# Designing a minibinder for an HPt domain-containing protein from Rhodocyclales

Target sequence: MSESGSNRKGGDFCNLEYLLVNLGRNQAAAERLVLIFLENAPALCRRLDDAAQQGDLQALRDVLHDIRSSCVLFSGNQCLDQAREIEQLVRQYLLEAPNGNFAPVADWPSMSAPLSLCLQCMAAELAGYLVEREG

Starting binder sequence: NEFEEKLEFVEYLVNFFKFFIKNSDNITEEDRELFIEILEIFHKMLKDMLKELEEEEDDEEDEELIEEMKEMIKEMKKLIKKLKKQ

Backbone model:
């Protein structure tokens, strides 16, 4: 079998080209937005973990929306794909339990934990980007 | 296409700013000034794009884009005002 291996995603968890292009290649602004994300990523992960542990589907939808926005800006496609998968499952659960049957069939913490780790990897890669420019 | 791509970027950017503002106790003066500067640049860009779209013709495909741009422009104006008051 031949592999059609084109470039999958610059870095494994992020790529700043999309952000830079849209900011008119303003490097300082892009780096400042990265710093802002890094300062807030732990809170984002805590919100995700808490919503999943509580089975709070509205809170889960809300935090996944915020996660997607960050993932798109920093081209974190692995994290983006995971967030979308969980969002689809939440939507399917809401559609399939219209009669007030709220027995959870999903293990939200187990499904969300990989995304929380993915976000930490994206943050680490972004932090590495900032260290490299100092060299 | 290009207008849709720029609107999409602005939507994610605005959502990112809202997330940060909502989840931080206080934003620094430097961060607030950066947010205002970026928002004003893109607010003007969207207004210019909307003007171009409205001048070209009534097209069903453009009507949805026009409405989305109007909503984002309004939301950005509110956000800029909120940041300037703080």
């Amino acid at each position: 079998m031949s592999e059609s291996g084109s470039n999958r995603k610059g870095g494994d968890f992020c790529n700043l080209e999309y952000l830079l292009v849209n900011l008119g290649r303003n490097q300082a602004a892009a780096e400042r937005l990265v710093l802002i994300f890094l300062e807030n990523a732990p809170a984002l992960c805590r919100r995700l973990d808490d919503a999943a542990q509580q089975g709070d589907l509205q809170a889960l939808r809300d935090v996944l929306h915020d996660i997607r926005s960050s993932c798109v800006l920093f081209s974190g496609n692995q994290c983006l794909d995971q967030a979308r998968e969980i969002e689809q499952l939440v939507r399917q659960y809401l559609l399939e339990a219209p009669n007030g049957n709220f027995a959870p069939v999903a293990d939200w913490p187990s499904m969300s934990a990989p995304l929380s780790l993915c976000l930490q990897c994206m943050a680490a890669e972004l932090a590495g980007y900032l260290v490299e420019r100092e060299g | 296409n290009e207008f849709e791509e720029k609107l999409e970027f602005v939507e994610y950017l605005v959502n990112f700013f809202k997330f940060f503002i909502k989840n931080s106790d206080n934003i620094t003066e430097e961060d607030r000034e950066l947010f205002i500067e970026i928002l004003e640049i893109f607010h003007k860009m969207l207004k210019d794009m909307l003007k171009e779209l409205e001048e070209e013709e009534d097209d069903e495909e453009d009507e949805e884009l026009i409405e989305e741009m109007k909503e984002m422009i309004k939301e950005m104006k509110k956000l800029i005002k909120k940041l300037k008051k703080q």

All structures here are computed, and every verdict on binding comes from a prediction rather than a measurement.

## Candidate 1

The starting binder is the template, the best design so far. It receives arginine in place of Lys6, histidine in place of Asn15 and isoleucine in place of Phe42. Lys6 has no steady contact, Asn15 grazes the target's His65 and Ser69, and Phe42 rests on its Leu23.

Predicted association is strongly disfavored relative to the template. His15 gains a hydrogen bond to the target's Asp66, but Ile42 leaves Leu23 and Arg6 only skims the surface. No one replacement can be blamed.

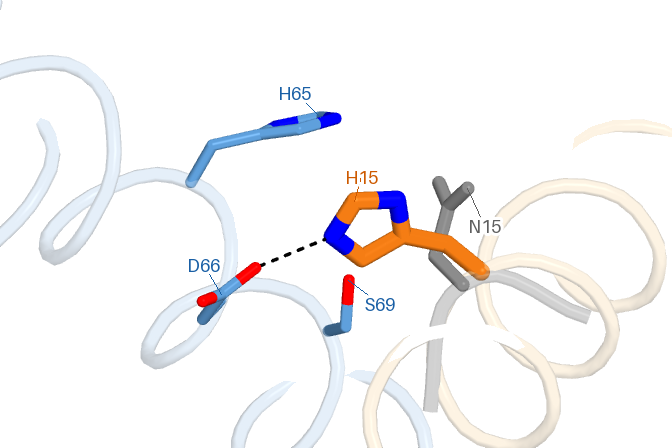
Histidine (orange) in place of Asn15 (gray), with the target's His65, Asp66 and Ser69 (blue). Here and below, any dashes link polar atoms that lie close in one sampled model; the description keeps to bonds found in a majority of the models.

## Candidate 2

This candidate has tyrosine in place of Lys6, aspartate in place of Ser24 and threonine in place of Asp31. Lys6 lacks a partner, Ser24 hydrogen-bonds to the target's Asn40, and Asp31 forms a salt bridge with its Arg32, touches Ile36 and lies near the like-charged Glu39.

In the prediction, it performs far worse than the template. Tyr6 reaches the target's Asn22, while the hydrogen bond, salt bridge and Ile36 contact disappear. Which change matters is unresolved.

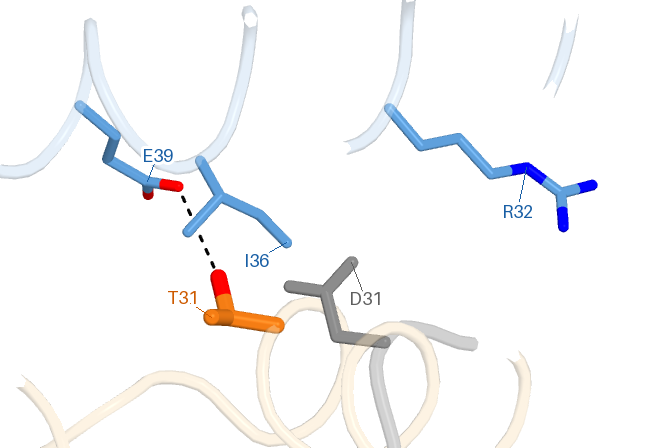
Threonine in place of Asp31, with the target's Arg32, Ile36 and Glu39.

## Candidate 3

The binder takes asparagine in place of Phe9, whose first-helix ring nestles among the target's Tyr18, Leu19, Asn22 and Leu73.

Predicted affinity is much lower, and no reliable bound arrangement emerges. A small polar amide is probably a poor match for this mostly hydrophobic patch.

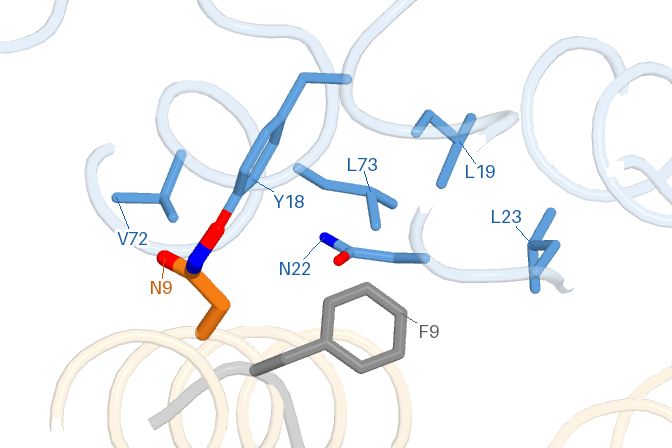
Asparagine in place of Phe9, with the target's Tyr18, Leu19, Asn22 and Leu73.

## Candidate 4

Here the binder has alanine in place of Phe16, methionine in place of Phe17 and tyrosine in place of Leu34. On the target, Phe16 sits against Ile36, Phe37, Ser70, Leu73 and Phe74, Phe17 against Leu33, and Leu34 against Arg32.

It is expected to bind far worse, and its placement is uncertain. Removing the Phe16 ring plausibly leaves a cavity, though the other replacements may contribute.

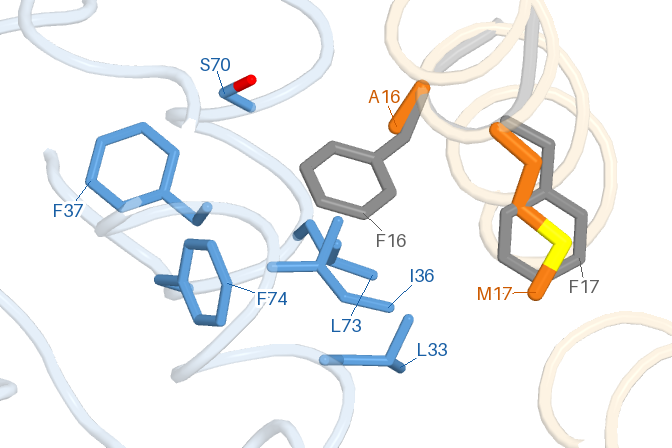
Alanine in place of Phe16 and methionine in place of Phe17, with the target's Leu33, Ile36, Phe37 and Leu73.

## Candidate 5

Serine goes in place of Phe9, the binder's ring beside the target's Tyr18, Leu19, Asn22 and Leu73.

With serine in the sequence, computed affinity falls sharply, and the model cannot dock the binder convincingly. Serine presumably leaves most of the ring's space empty.

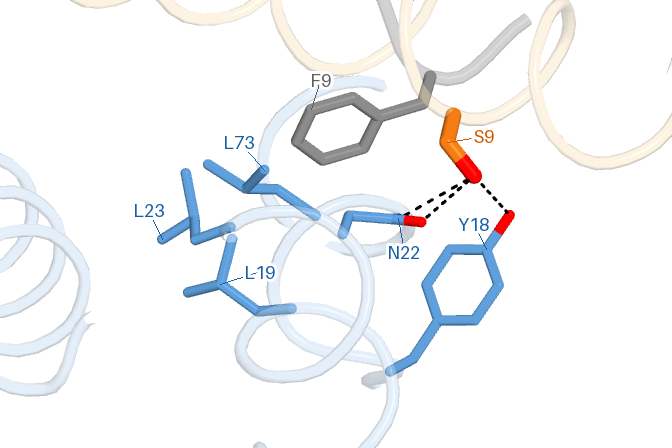
Serine in place of Phe9, with the target's Tyr18, Leu19, Asn22 and Leu73.

## Candidate 6

This candidate combines glutamate in place of Lys6, methionine in place of Phe9 and leucine in place of Asn15. Only Phe9, in the target's Tyr18 patch, makes substantial contact beforehand.

Under these replacements, modelled binding is much worse, with no trustworthy complex. Flexible methionine may be a poor substitute for a flat ring, but it is not tested alone.

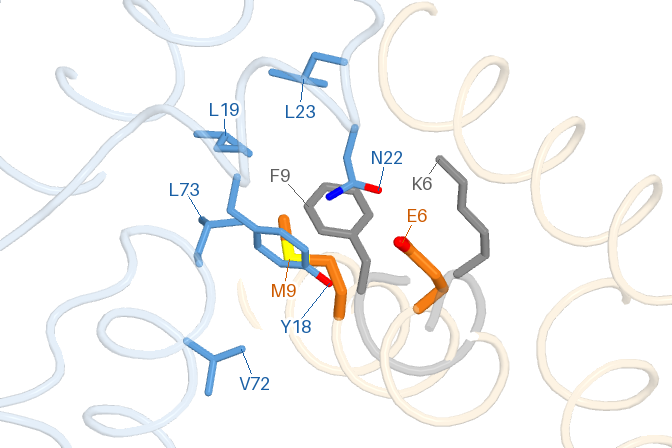
Methionine in place of Phe9 and glutamate in place of Lys6, with the target's Tyr18, Leu19, Asn22 and Leu73.

## Candidate 7

The replacement is valine in place of Phe9, which lies against the target's Tyr18, Leu19, Asn22 and Leu73.

Association is predicted to be heavily disfavored, and the binder finds no dependable position. Valine is nonpolar, so hydrophobicity alone seems insufficient: the site probably needs the ring's reach and shape.

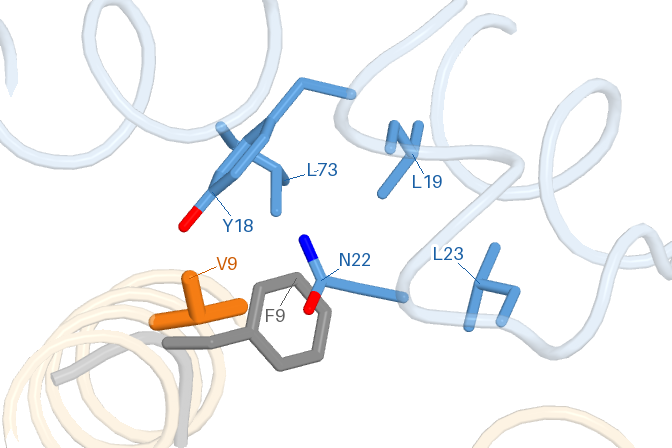
Valine in place of Phe9, with the target's Tyr18, Leu19, Asn22 and Leu73.

## Candidate 8

The first helix receives histidine in place of Phe17, methionine in place of Phe20 and arginine in place of Asn23. On the target, Phe17 covers Leu33, Phe20 meets Ile36 and Asn40, and Asn23 brushes Asn40 and Arg47.

This variant performs worse in the model. Met20 keeps the old contacts and adds the target's Phe37, but His17 hardly reaches Leu33 and Arg23 presses against Arg47. Lost packing and charge repulsion could both contribute.

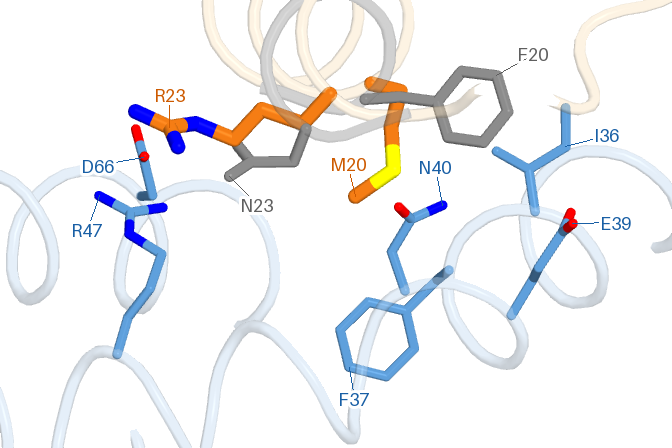
Methionine in place of Phe20 and arginine in place of Asn23, with the target's Ile36, Phe37, Asn40 and Arg47.

## Candidate 9

The second helix takes methionine in place of Phe42, which leans on the target's Leu23.

Predicted affinity is about the same, so the template stays. Met42 gives up Leu23 and grazes the target's Asn22, while the binder's Leu34 picks up Ala29. This ring appears dispensable.

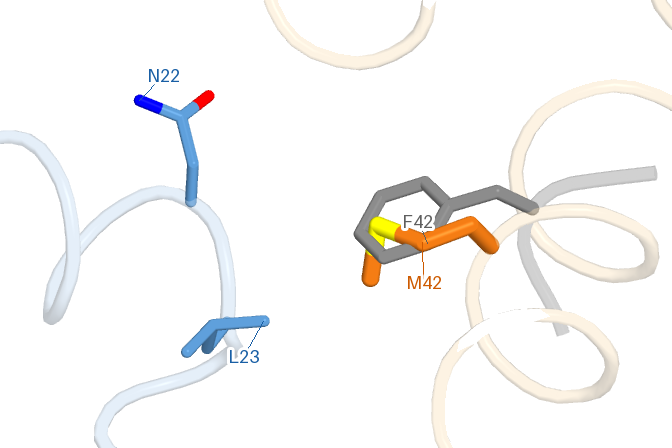
Methionine in place of Phe42, with the target's Asn22 and Leu23.

## Candidate 10

The binder has aspartate in place of Thr28, a loop residue with no steady target contact.

It is expected to bind about as well as the template, and the replacement is not kept. Asp28 only brushes the target's Arg32. The binder's Glu30 gains a salt bridge to that arginine while Ser24 loses its hydrogen bond, perhaps an even trade.

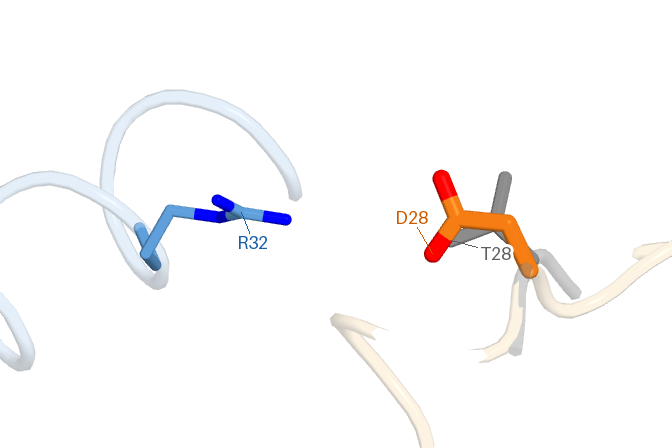
Aspartate in place of Thr28, with the target's Arg32.

## Candidate 11

This candidate carries tryptophan in place of Phe9, leucine in place of Phe16 and tryptophan in place of Phe35. The old rings occupy, respectively, the target's Tyr18 patch, its Phe37 patch and the surface of its Ile36.

Once these are in, expected affinity is far lower, and no credible complex forms. All are hydrophobic, suggesting that shape matters, although their effects cannot be separated.

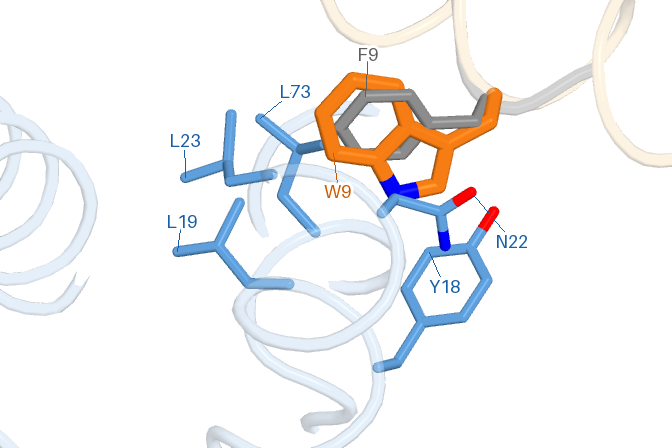
Tryptophan in place of Phe9, laid onto the template's pose, with the target's Tyr18, Leu19, Asn22 and Leu73.

## Candidate 12

Arginine goes in place of Phe16, the binder's ring among the target's Ile36, Phe37, Ser70, Leu73 and Phe74.

Predicted binding is much worse, with no well-defined placement. Burying a charge among largely nonpolar side chains is probably too costly.

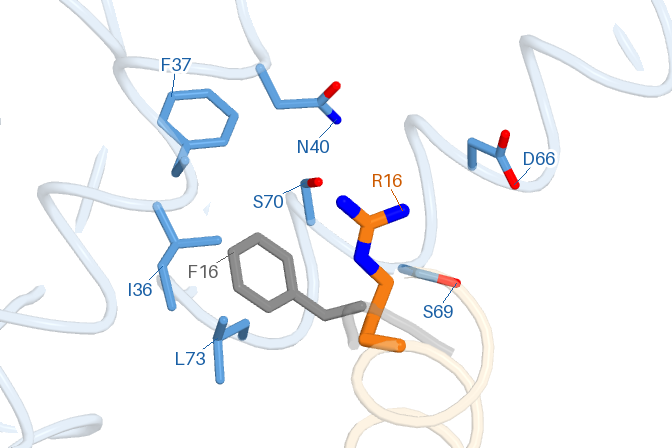
Arginine in place of Phe16, with the target's Ile36, Phe37, Ser70 and Leu73.

## Candidate 13

The binder takes glutamine in place of Phe16, in that same hydrophobic patch around the target's Phe37.

Computed association is strongly disfavored. Gln16 hydrogen-bonds to the target's Ser70, including its backbone, and still touches Leu73, but loses Ile36, Phe37 and Phe74. The new bonds apparently cannot repay the lost hydrophobic packing.

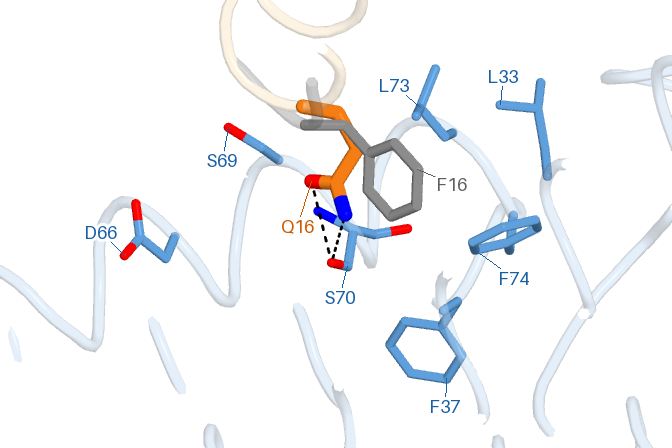
Glutamine in place of Phe16, with the target's Phe37, Ser70, Leu73 and Phe74.

## Candidate 14

This candidate has glutamate in place of Lys6, phenylalanine in place of Tyr12 and isoleucine in place of Leu34. Lys6 has no steady partner, Tyr12 lies on the target's Ser69, Val72 and Leu73, and Leu34 on its Arg32.

It performs far worse in the prediction. On the target, Phe12 trades Leu73 for Arg68, Ile34 adds Ala29 and Glu6 grazes Tyr18 and Asn22. The binder's Phe9 also loses Leu19, hinting at a shifted helix, but the contacts do not clearly explain so large a drop.

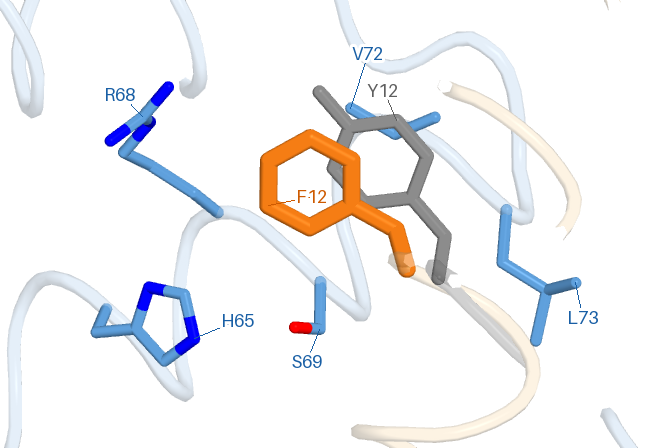
Phenylalanine in place of Tyr12, with the target's Arg68, Ser69, Val72 and Leu73.

## Candidate 15

The binder receives aspartate in place of Asn15, histidine in place of Asn23 and asparagine in place of Asp31. On the target, Asn15 grazes His65 and Ser69, Asn23 grazes Asn40 and Arg47, and Asp31 pairs with Arg32 while touching Ile36 near Glu39.

Predicted affinity is higher, and this candidate becomes the template. Asp15 still makes only light contact, His23 settles against the target's Arg47, and Asn31 keeps Ile36 without a charge beside Glu39. Added packing and relieved repulsion may both help, though neither is isolated. The salt bridge and the binder's Ser24 hydrogen bond vanish, as in candidate 2, so neither seems essential.

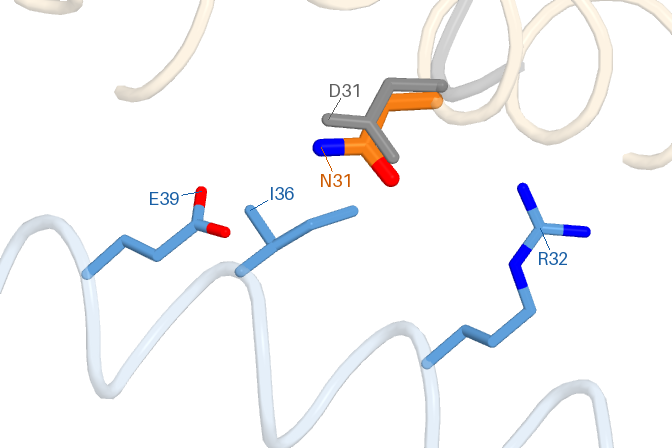
Asparagine in place of Asp31, with the target's Arg32, Ile36 and Glu39.

## Candidate 16

The new template takes phenylalanine in place of Leu34, a second-helix residue resting on the target's Arg32.

It is predicted to bind better, and the replacement is carried forward. Phe34 spans the target's Ala29, Arg32, Leu33 and Ile36. The binder's Leu13 and Phe16 now reach Leu33 too, while Ile38 loses it. The broad ring probably fills space that leucine leaves open.

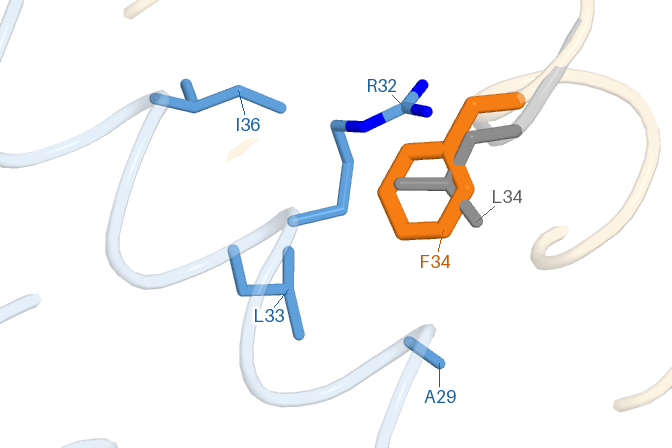
Phenylalanine in place of Leu34, with the target's Ala29, Arg32, Leu33 and Ile36.

## Candidate 17

Leucine goes in place of Ile38, which now only skims the target's Ala29.

Modelled affinity is essentially unchanged, so the template stays. Leu38 reaches the target's Leu23, but this contact seems to add little.

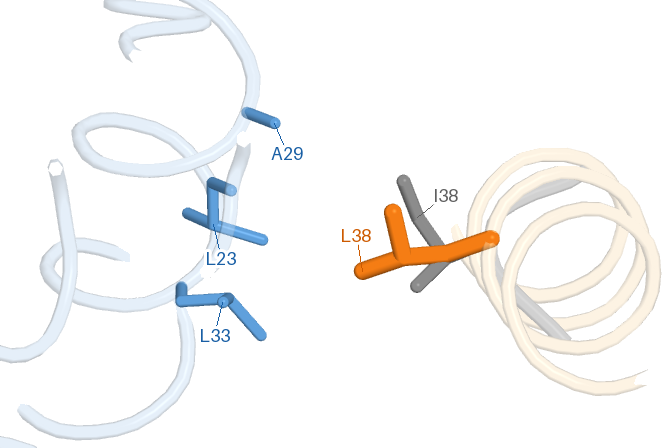
Leucine in place of Ile38, with the target's Leu23, Ala29 and Leu33.

## What the predictions favor

The best design is candidate 16, with Asp15, His23, Asn31 and Phe34. Its interface is confidently modelled, and it is predicted to bind far better than the start.

Final binder sequence: NEFEEKLEFVEYLVDFFKFFIKHSDNITEENREFFIEILEIFHKMLKDMLKELEEEEDDEEDEELIEEMKEMIKEMKKLIKKLKKQ

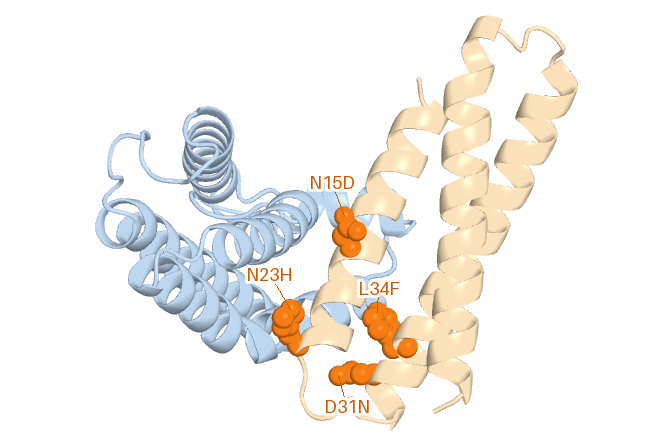
The final complex, with the target pale blue, the binder pale orange and the side chains that differ from the start as orange spheres.

The predictions favor a binder that covers the target's hydrophobic patches with well-fitted rings. Phe9 against the target's Tyr18, Leu19 and Leu73, and Phe16 against its Ile36, Phe37 and Leu73, tolerate none of the replacements tried. Phenylalanine also improves on leucine at binder position 34, over the target's Ala29, Arg32, Leu33 and Ile36. The binder's Tyr12, Phe17, Phe19, Phe20 and Phe35 add packing, though none is tested alone.

Around this core, the favored binder combination is Asp15 hydrogen-bonded to the target's His65, His23 packed and hydrogen-bonded against its Arg47, and neutral Asn31 on its Ile36. The binder's Glu30 supplies a salt bridge to Arg32. Binder positions 28, 38 and 42 each accept a replacement with little predicted effect.

The predictions argue against small or polar side chains at binder position 9, polar or charged ones at 16 and, more tentatively, like charges beside the target's Arg47 or Glu39.